# Tuning a helical minibinder against a cotton DOG1 domain protein

The starting design was a 64-residue minibinder whose two helices lay along a helical stretch of its target, a DOG1 domain-containing protein from Gossypium.

Target sequence, possibly just one domain of the protein: MMREKEQKSIKEGQRQVGAKLQAINYECGQLRRETNRIIQQTATTQIRLALMFNILKAREEGDFAKAHQLTALLREVVAMDELIAQI

Starting binder: MKEILFKVLDKNKDDFEKKVERIRERLKDKDSEQAKEIKEVLKKAEKRNQKTYDYLHEAISKMD

Modelled complex:
């Protein structure tokens, strides 16, 4: 049988622990999002390099339809990269 | 042209490694399940990044 004063003290302690847990979860969440952003930005640049290489190769081989298709894809990748940078 | 592509690739690798080190420093004192997961994601990303770097480096080296 707990008195009303003891129940209020227990509820306040539970609230303080919950606030500390929320702060810890927030920091880890930010680290996770930053990690994913770094990975995505790195991969996007590598994809752009690979596309540029393949466009040059297709033009050298005379496959201009392929070069056109790859150029369009490169434009989409660049546009996506600019959109992500605004977020 | 070949030299420019190598410069972009090397800068991409250098920037990646610097950013990963900053994340690891922030993780240094954390032992939670979430921190362990982030460390594992970084390890996998470093392995993939090295493989992609080696592939692109070789491809650029073969250009005329």
């Amino acid at each position: 049988m707990m008195r009303e004063k003891e129940q209020k003290s227990i509820k306040e302690g539970q609230r303080q622990v919950g606030a500390k847990l929320q702060a810890i979860n927030y920091e880890c969440g930010q680290l996770r999002r930053e990690t994913n952003r770094i990975i995505q930005q790195t991969a996007t640049t590598q994809i752009r390099l690979a596309l540029m290489f393949n466009i040059l190769k297709a033009r050298e081989e005379g496959d201009f339809a392929k070069a056109h298709q790859l150029t369009a894809l490169l434009r989409e990748v660049v546009a996506m990269d600019e959109l992500i940078a605004q977020i | 042209m070949k030299e420019i592509l190598f410069k972009v690739l090397d800068k991409n690798k250098d920037d990646f490694e610097k950013k990963v080190e900053r994340i690891r420093e922030r993780l240094k004192d954390k032992d939670s399940e979430q921190a362990k997961e982030i460390k594992e994601v970084l390890k996998k990303a470093e392995k993939r990044n090295q493989k992609t770097y080696d592939y692109l480096h070789e491809a650029i080296s073969k250009m005329d």

The loop joining the binder's helices sat near target E27 and C28. The middles of the helices covered target L31 through Q46, and the binder's two ends lay over a largely hydrophobic patch around target L49, F53 and L56.

Every structure and every effect on binding here was a computational call from a modelled interface, not a measurement. Each step put one binder mutation into the template, meaning the best design up to that point.

## The connecting loop and its approach

Step 1 was S32D, in the loop, and this sequence was predicted to bind the target more loosely. S32 had only grazed target C28, and the aspartate variant could not be placed reliably. So faint a contact did not explain the loss.

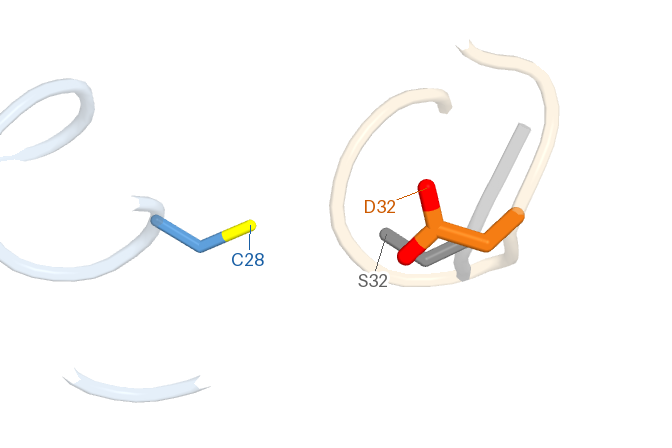
S32D overlaid on the earlier pose near target C28, with the old side chain gray, the new one orange and the target residue blue. The close-ups each come from a single predicted structure, whose polar contacts are dashed; the discussion ignores those that don't recur across predictions.

With R26Q, on helix 1, modelled binding in step 2 came out weaker than for the template. R26 had rested against target L31 and formed a salt bridge with target E34. The variant had no dependable pose, but neutral glutamine cannot form a salt bridge, which was a plausible cost. The starting design remained the template.

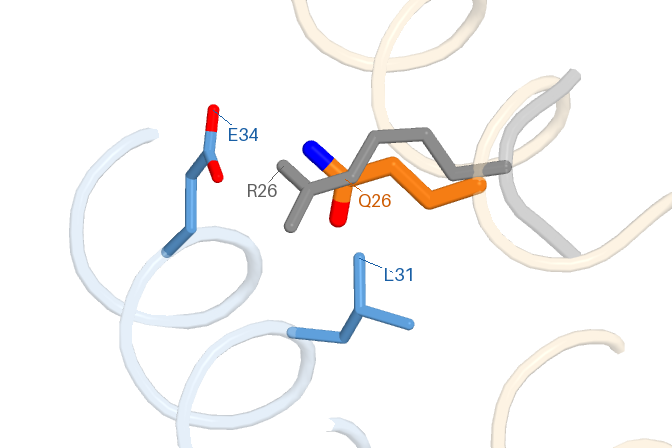
R26Q overlaid on the earlier pose, with target L31 and E34.

## The hydrophobic patch

With L56W installed on helix 2, step 3 gave a binder predicted to be superior. The leucine had touched target Q46 and A50, whereas tryptophan spread across target L49, A50 and F53. Its broad ring probably covered this nonpolar surface more fully.

Elsewhere, binder L5 picked up target M52 and L56, and binder K19 gained a hydrogen bond to target Q41. Binder L9 left target L49, and binder N12 lost its hydrogen bonds to target Q46 and the T42 backbone. L56W was carried forward.

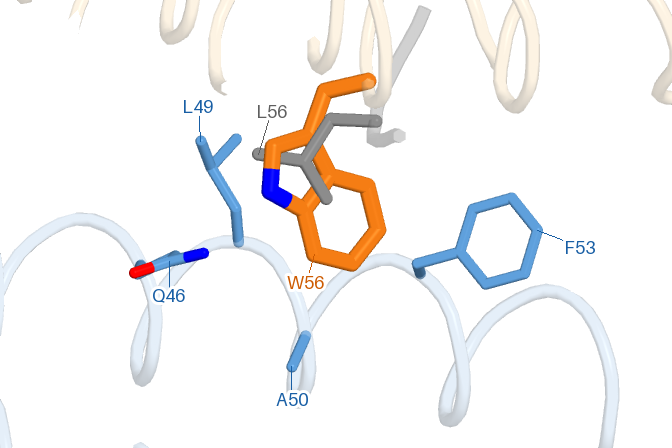
Binder L56W with target Q46, L49, A50 and F53.

In step 4, the computed verdict on L5K, on helix 1, was reduced binding. L5 had nestled against target M52, F53 and L56, and the lysine variant's placement was uncertain. A charge was probably unwelcome among three hydrophobic side chains. Leucine stayed.

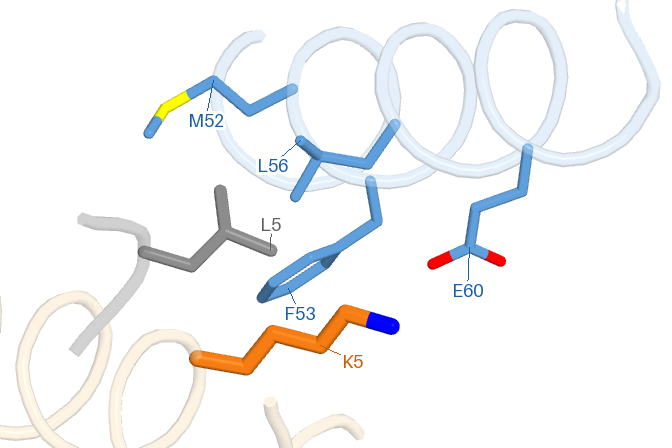
L5K with target M52, F53, L56 and E60.

## Along helix 1

Step 5, R26I, was computed to be strongly unfavorable. In this template, R26 paired with target E27 while still leaning on target L31. No trustworthy pose emerged for isoleucine, which is hydrophobic but has neither arginine's reach nor its charge. The mutation was dropped.

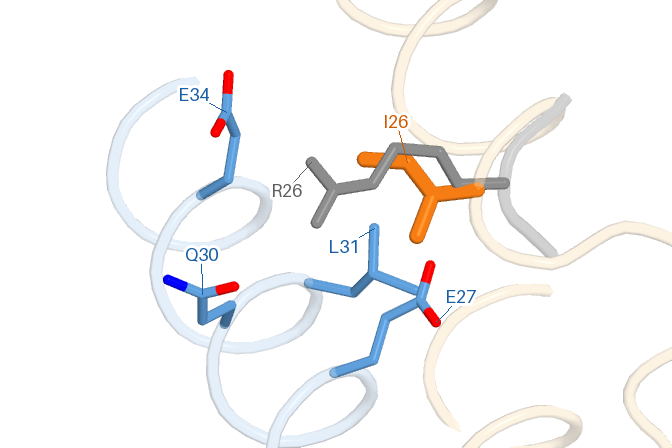
R26I overlaid on the earlier pose, with target E27, Q30, L31 and E34.

R26Y, in step 6, left the binder holding the target far less tightly, by prediction. This variant also lacked a reliable pose and was discarded. Tyrosine offers bulk and a hydroxyl, so the result suggested that neither could stand in for the salt bridge to target E27.

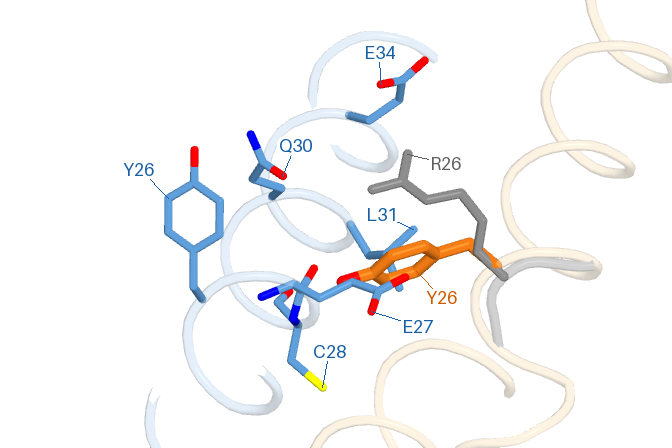
Binder R26Y overlaid on the earlier pose, with target residues including E27, Q30, L31 and E34.

The sequence containing N12H, step 7, was predicted to bind more tightly and became the template. Asparagine and histidine both lay against target T45, so the contacts did not explain the gain. The ring may simply have fitted that surface better.

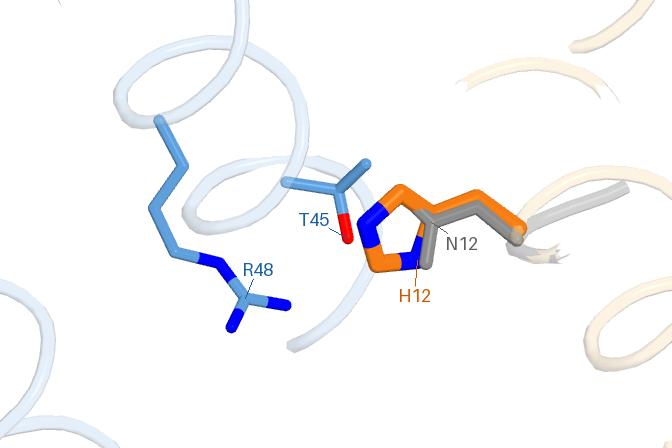
N12H with target T45 and R48.

## Helix 2 and the loop

With W56F in step 8, modelled binding came out much weaker than for the template. W56 had by then spanned target Q46, L49, A50 and F53, but phenylalanine kept only L49 and A50. Binder L5 also lost target M52 and F53, and binder V8 lost target M52. An aromatic ring alone was apparently not enough: like the original leucine, phenylalanine fell short of F53. Tryptophan stayed.

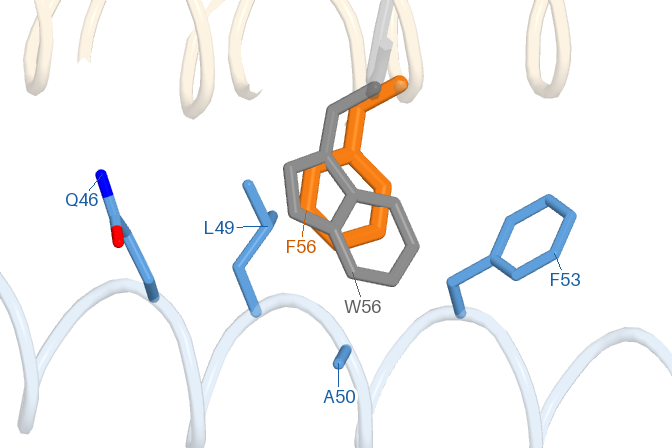
W56F with target Q46, L49, A50 and F53.

With I38M installed early in helix 2, step 9 produced a binder expected to be far inferior. Binder I38 had fitted against target C28, L31 and R32, and the methionine variant could not be positioned with confidence. A compact, branched side chain may have suited this spot better than a long, flexible one. The template was unchanged.

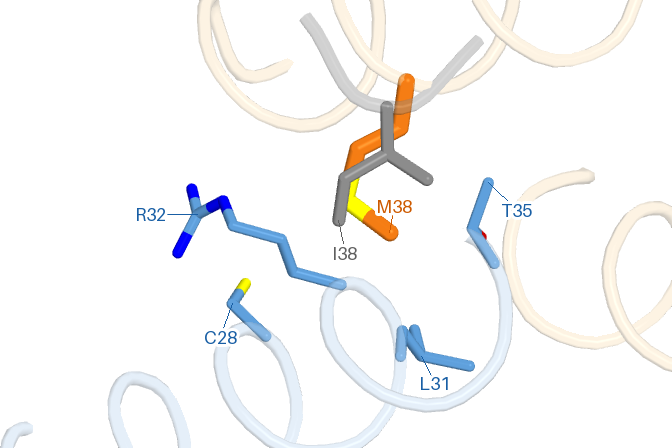
Binder I38M with target C28, L31, R32 and T35.

In step 10, the computed verdict on the loop mutation K30L was improved binding. In this template the lysine had touched target E27 without a salt bridge. Leucine kept that contact and added target I24, probably making better use of a nonpolar surface. Binder H12 also gained packing and a hydrogen bond with target T42, and binder Q34 gained a hydrogen bond to target R32. K30L joined the template.

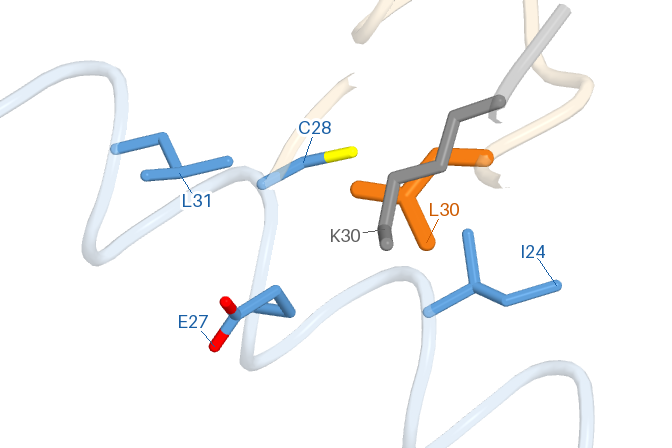
K30L with target I24, E27, C28 and L31.

## The face of helix 1 and the adjoining turn

Step 11 repeated L5K on the updated template, where it was computed to be strongly unfavorable. Lysine still reached target F53 and L56 but lost M52. Binder M1 and V8 came away from target L56 and L49, respectively, and binder H12 lost its hydrogen bond to target T42. The charge seemed to unsettle this whole end of the interface, and leucine again stayed.

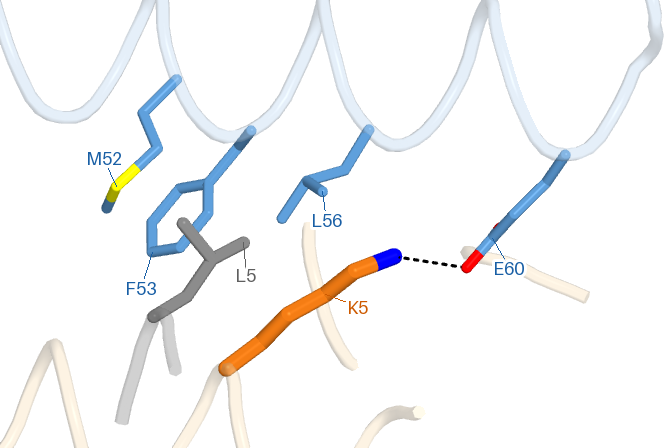
L5K beside target M52, F53, L56 and E60.

I23F, in step 12, left the binder with a far looser predicted grip and was rejected. I23 had sat among target L31, E34, T35 and I38, and the variant found no convincing pose. A rigid ring was probably too bulky for that space.

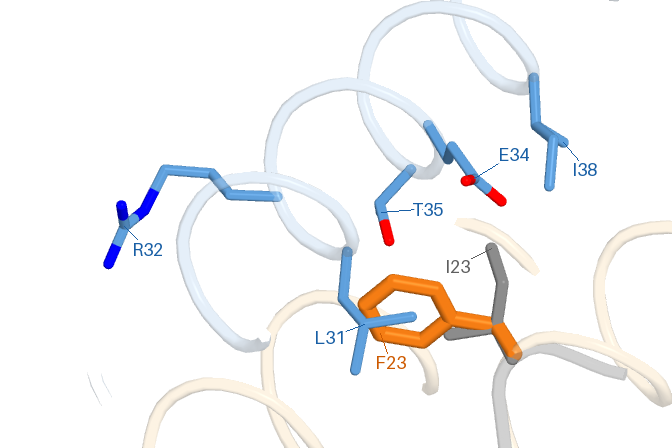
I23F overlaid on the earlier pose, with target L31, R32, E34, T35 and I38.

The sequence containing K19R, step 13, was predicted to bind about as tightly as the template. Both side chains lay along target I38 and hydrogen-bonded to target Q41, as befits two long residues with hydrogen-bond donors at their tips. Lysine was retained.

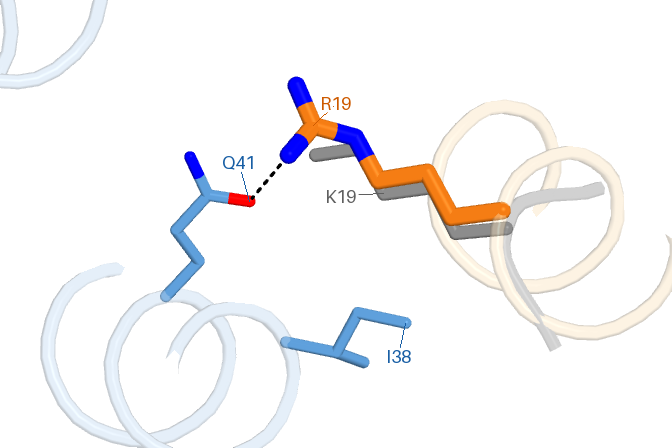
K19R with target I38 and Q41.

With D29K in step 14, modelled binding came out about equal to the template's. Neither residue at this loop position made lasting contact with the target, which probably explained why a charge reversal mattered so little. Binder I23 lost target T35 at no evident cost. The mutation was not kept.

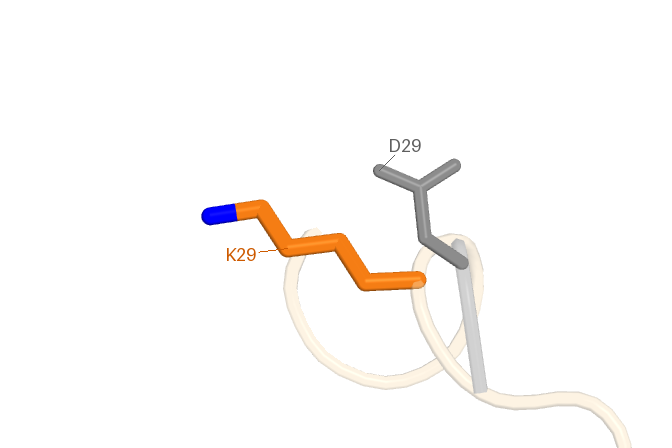
D29K, with no target residue near enough to be drawn.

With I23M installed, step 15 gave a binder predicted to be roughly equivalent. Methionine kept isoleucine's contacts with target L31, E34, T35 and I38, although binder L30 slipped off target E27. Its flexible chain could presumably adapt where phenylalanine could not. Isoleucine stayed.

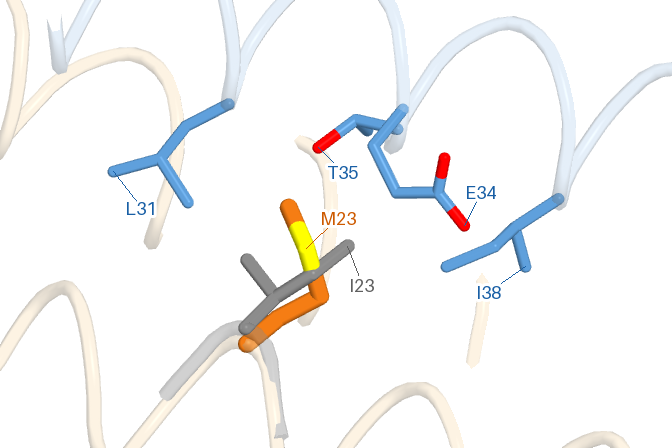
I23M with target L31, E34, T35 and I38.

## The outer reaches of the interface

In step 16, the computed verdict on I60A, late in helix 2, was reduced binding. Both residues only brushed target F53, while binder H12 lost its hydrogen bond to target T42. Direct contact explained little, but isoleucine may have helped brace the binder's own helices. It was retained.

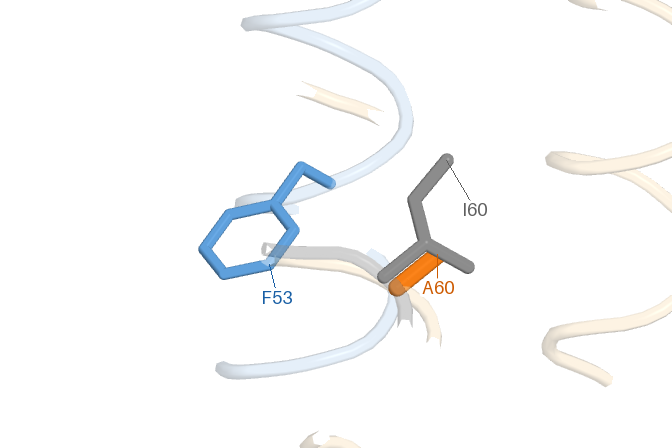
I60A with target F53.

Step 17, R26F, was computed to be strongly unfavorable and was dropped. R26 had by then bridged both target E27 and E34 while resting on L31, and the variant gave no reliable pose. As with glutamine, isoleucine and tyrosine, losing the positive charge was the likeliest cause.

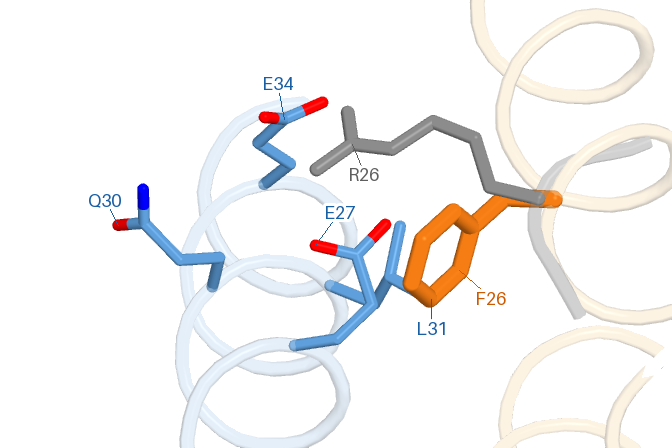
R26F overlaid on the earlier pose, with target E27, Q30, L31 and E34.

I60E, in step 18, left the binder with much weaker predicted binding. Glutamate lost even the glancing contact with target F53. Binder F16 gained packing with target T42 and binder N49 a hydrogen bond to target Q46. However, binder L5 and V8 lost target L56 and M52, respectively, and binder H12 lost its hydrogen bond to target T42. A charge may have disturbed the supporting packing more than alanine had. The template stood.

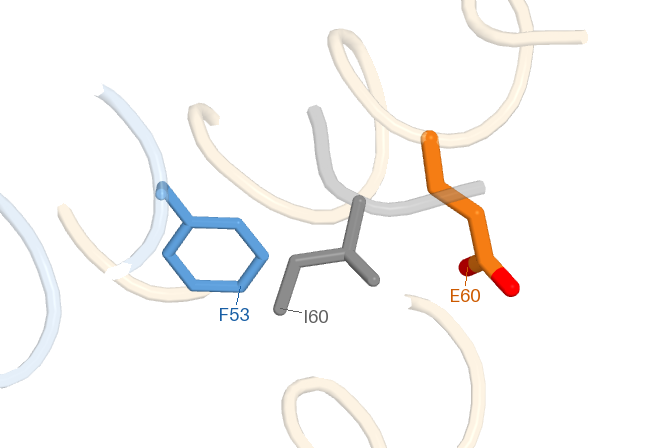
I60E with target F53.

## The whole interface

The best design combined L56W, N12H and K30L, and was predicted to bind far better than the start, with a confidently modelled interface.

Final binder: MKEILFKVLDKHKDDFEKKVERIRERLKDLDSEQAKEIKEVLKKAEKRNQKTYDYWHEAISKMD

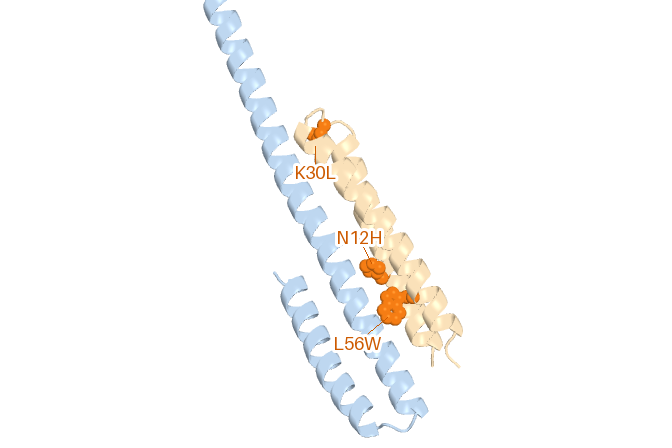
The final complex, with the target pale blue, the binder pale orange and the side chains that differ from the start as orange spheres.

The predictions favored hydrophobic cover at both ends of the site. At one end, binder W56 and L5 together covered target L49, A50, M52, F53 and L56, perhaps supported by binder I60. At the other, binder L30 reached target I24, and binder I38 fitted against target C28, L31 and R32.

Between them, the predictions favored arginine at binder position 26 for target E27 and E34, histidine at 12 for target T42 and T45, isoleucine or methionine at 23, and lysine or arginine at 19. The binder changes they argued against were an uncharged residue at 26, a smaller side chain at 56, lysine at 5, phenylalanine at 23, aspartate at 32, methionine at 38, and alanine or glutamate at 60.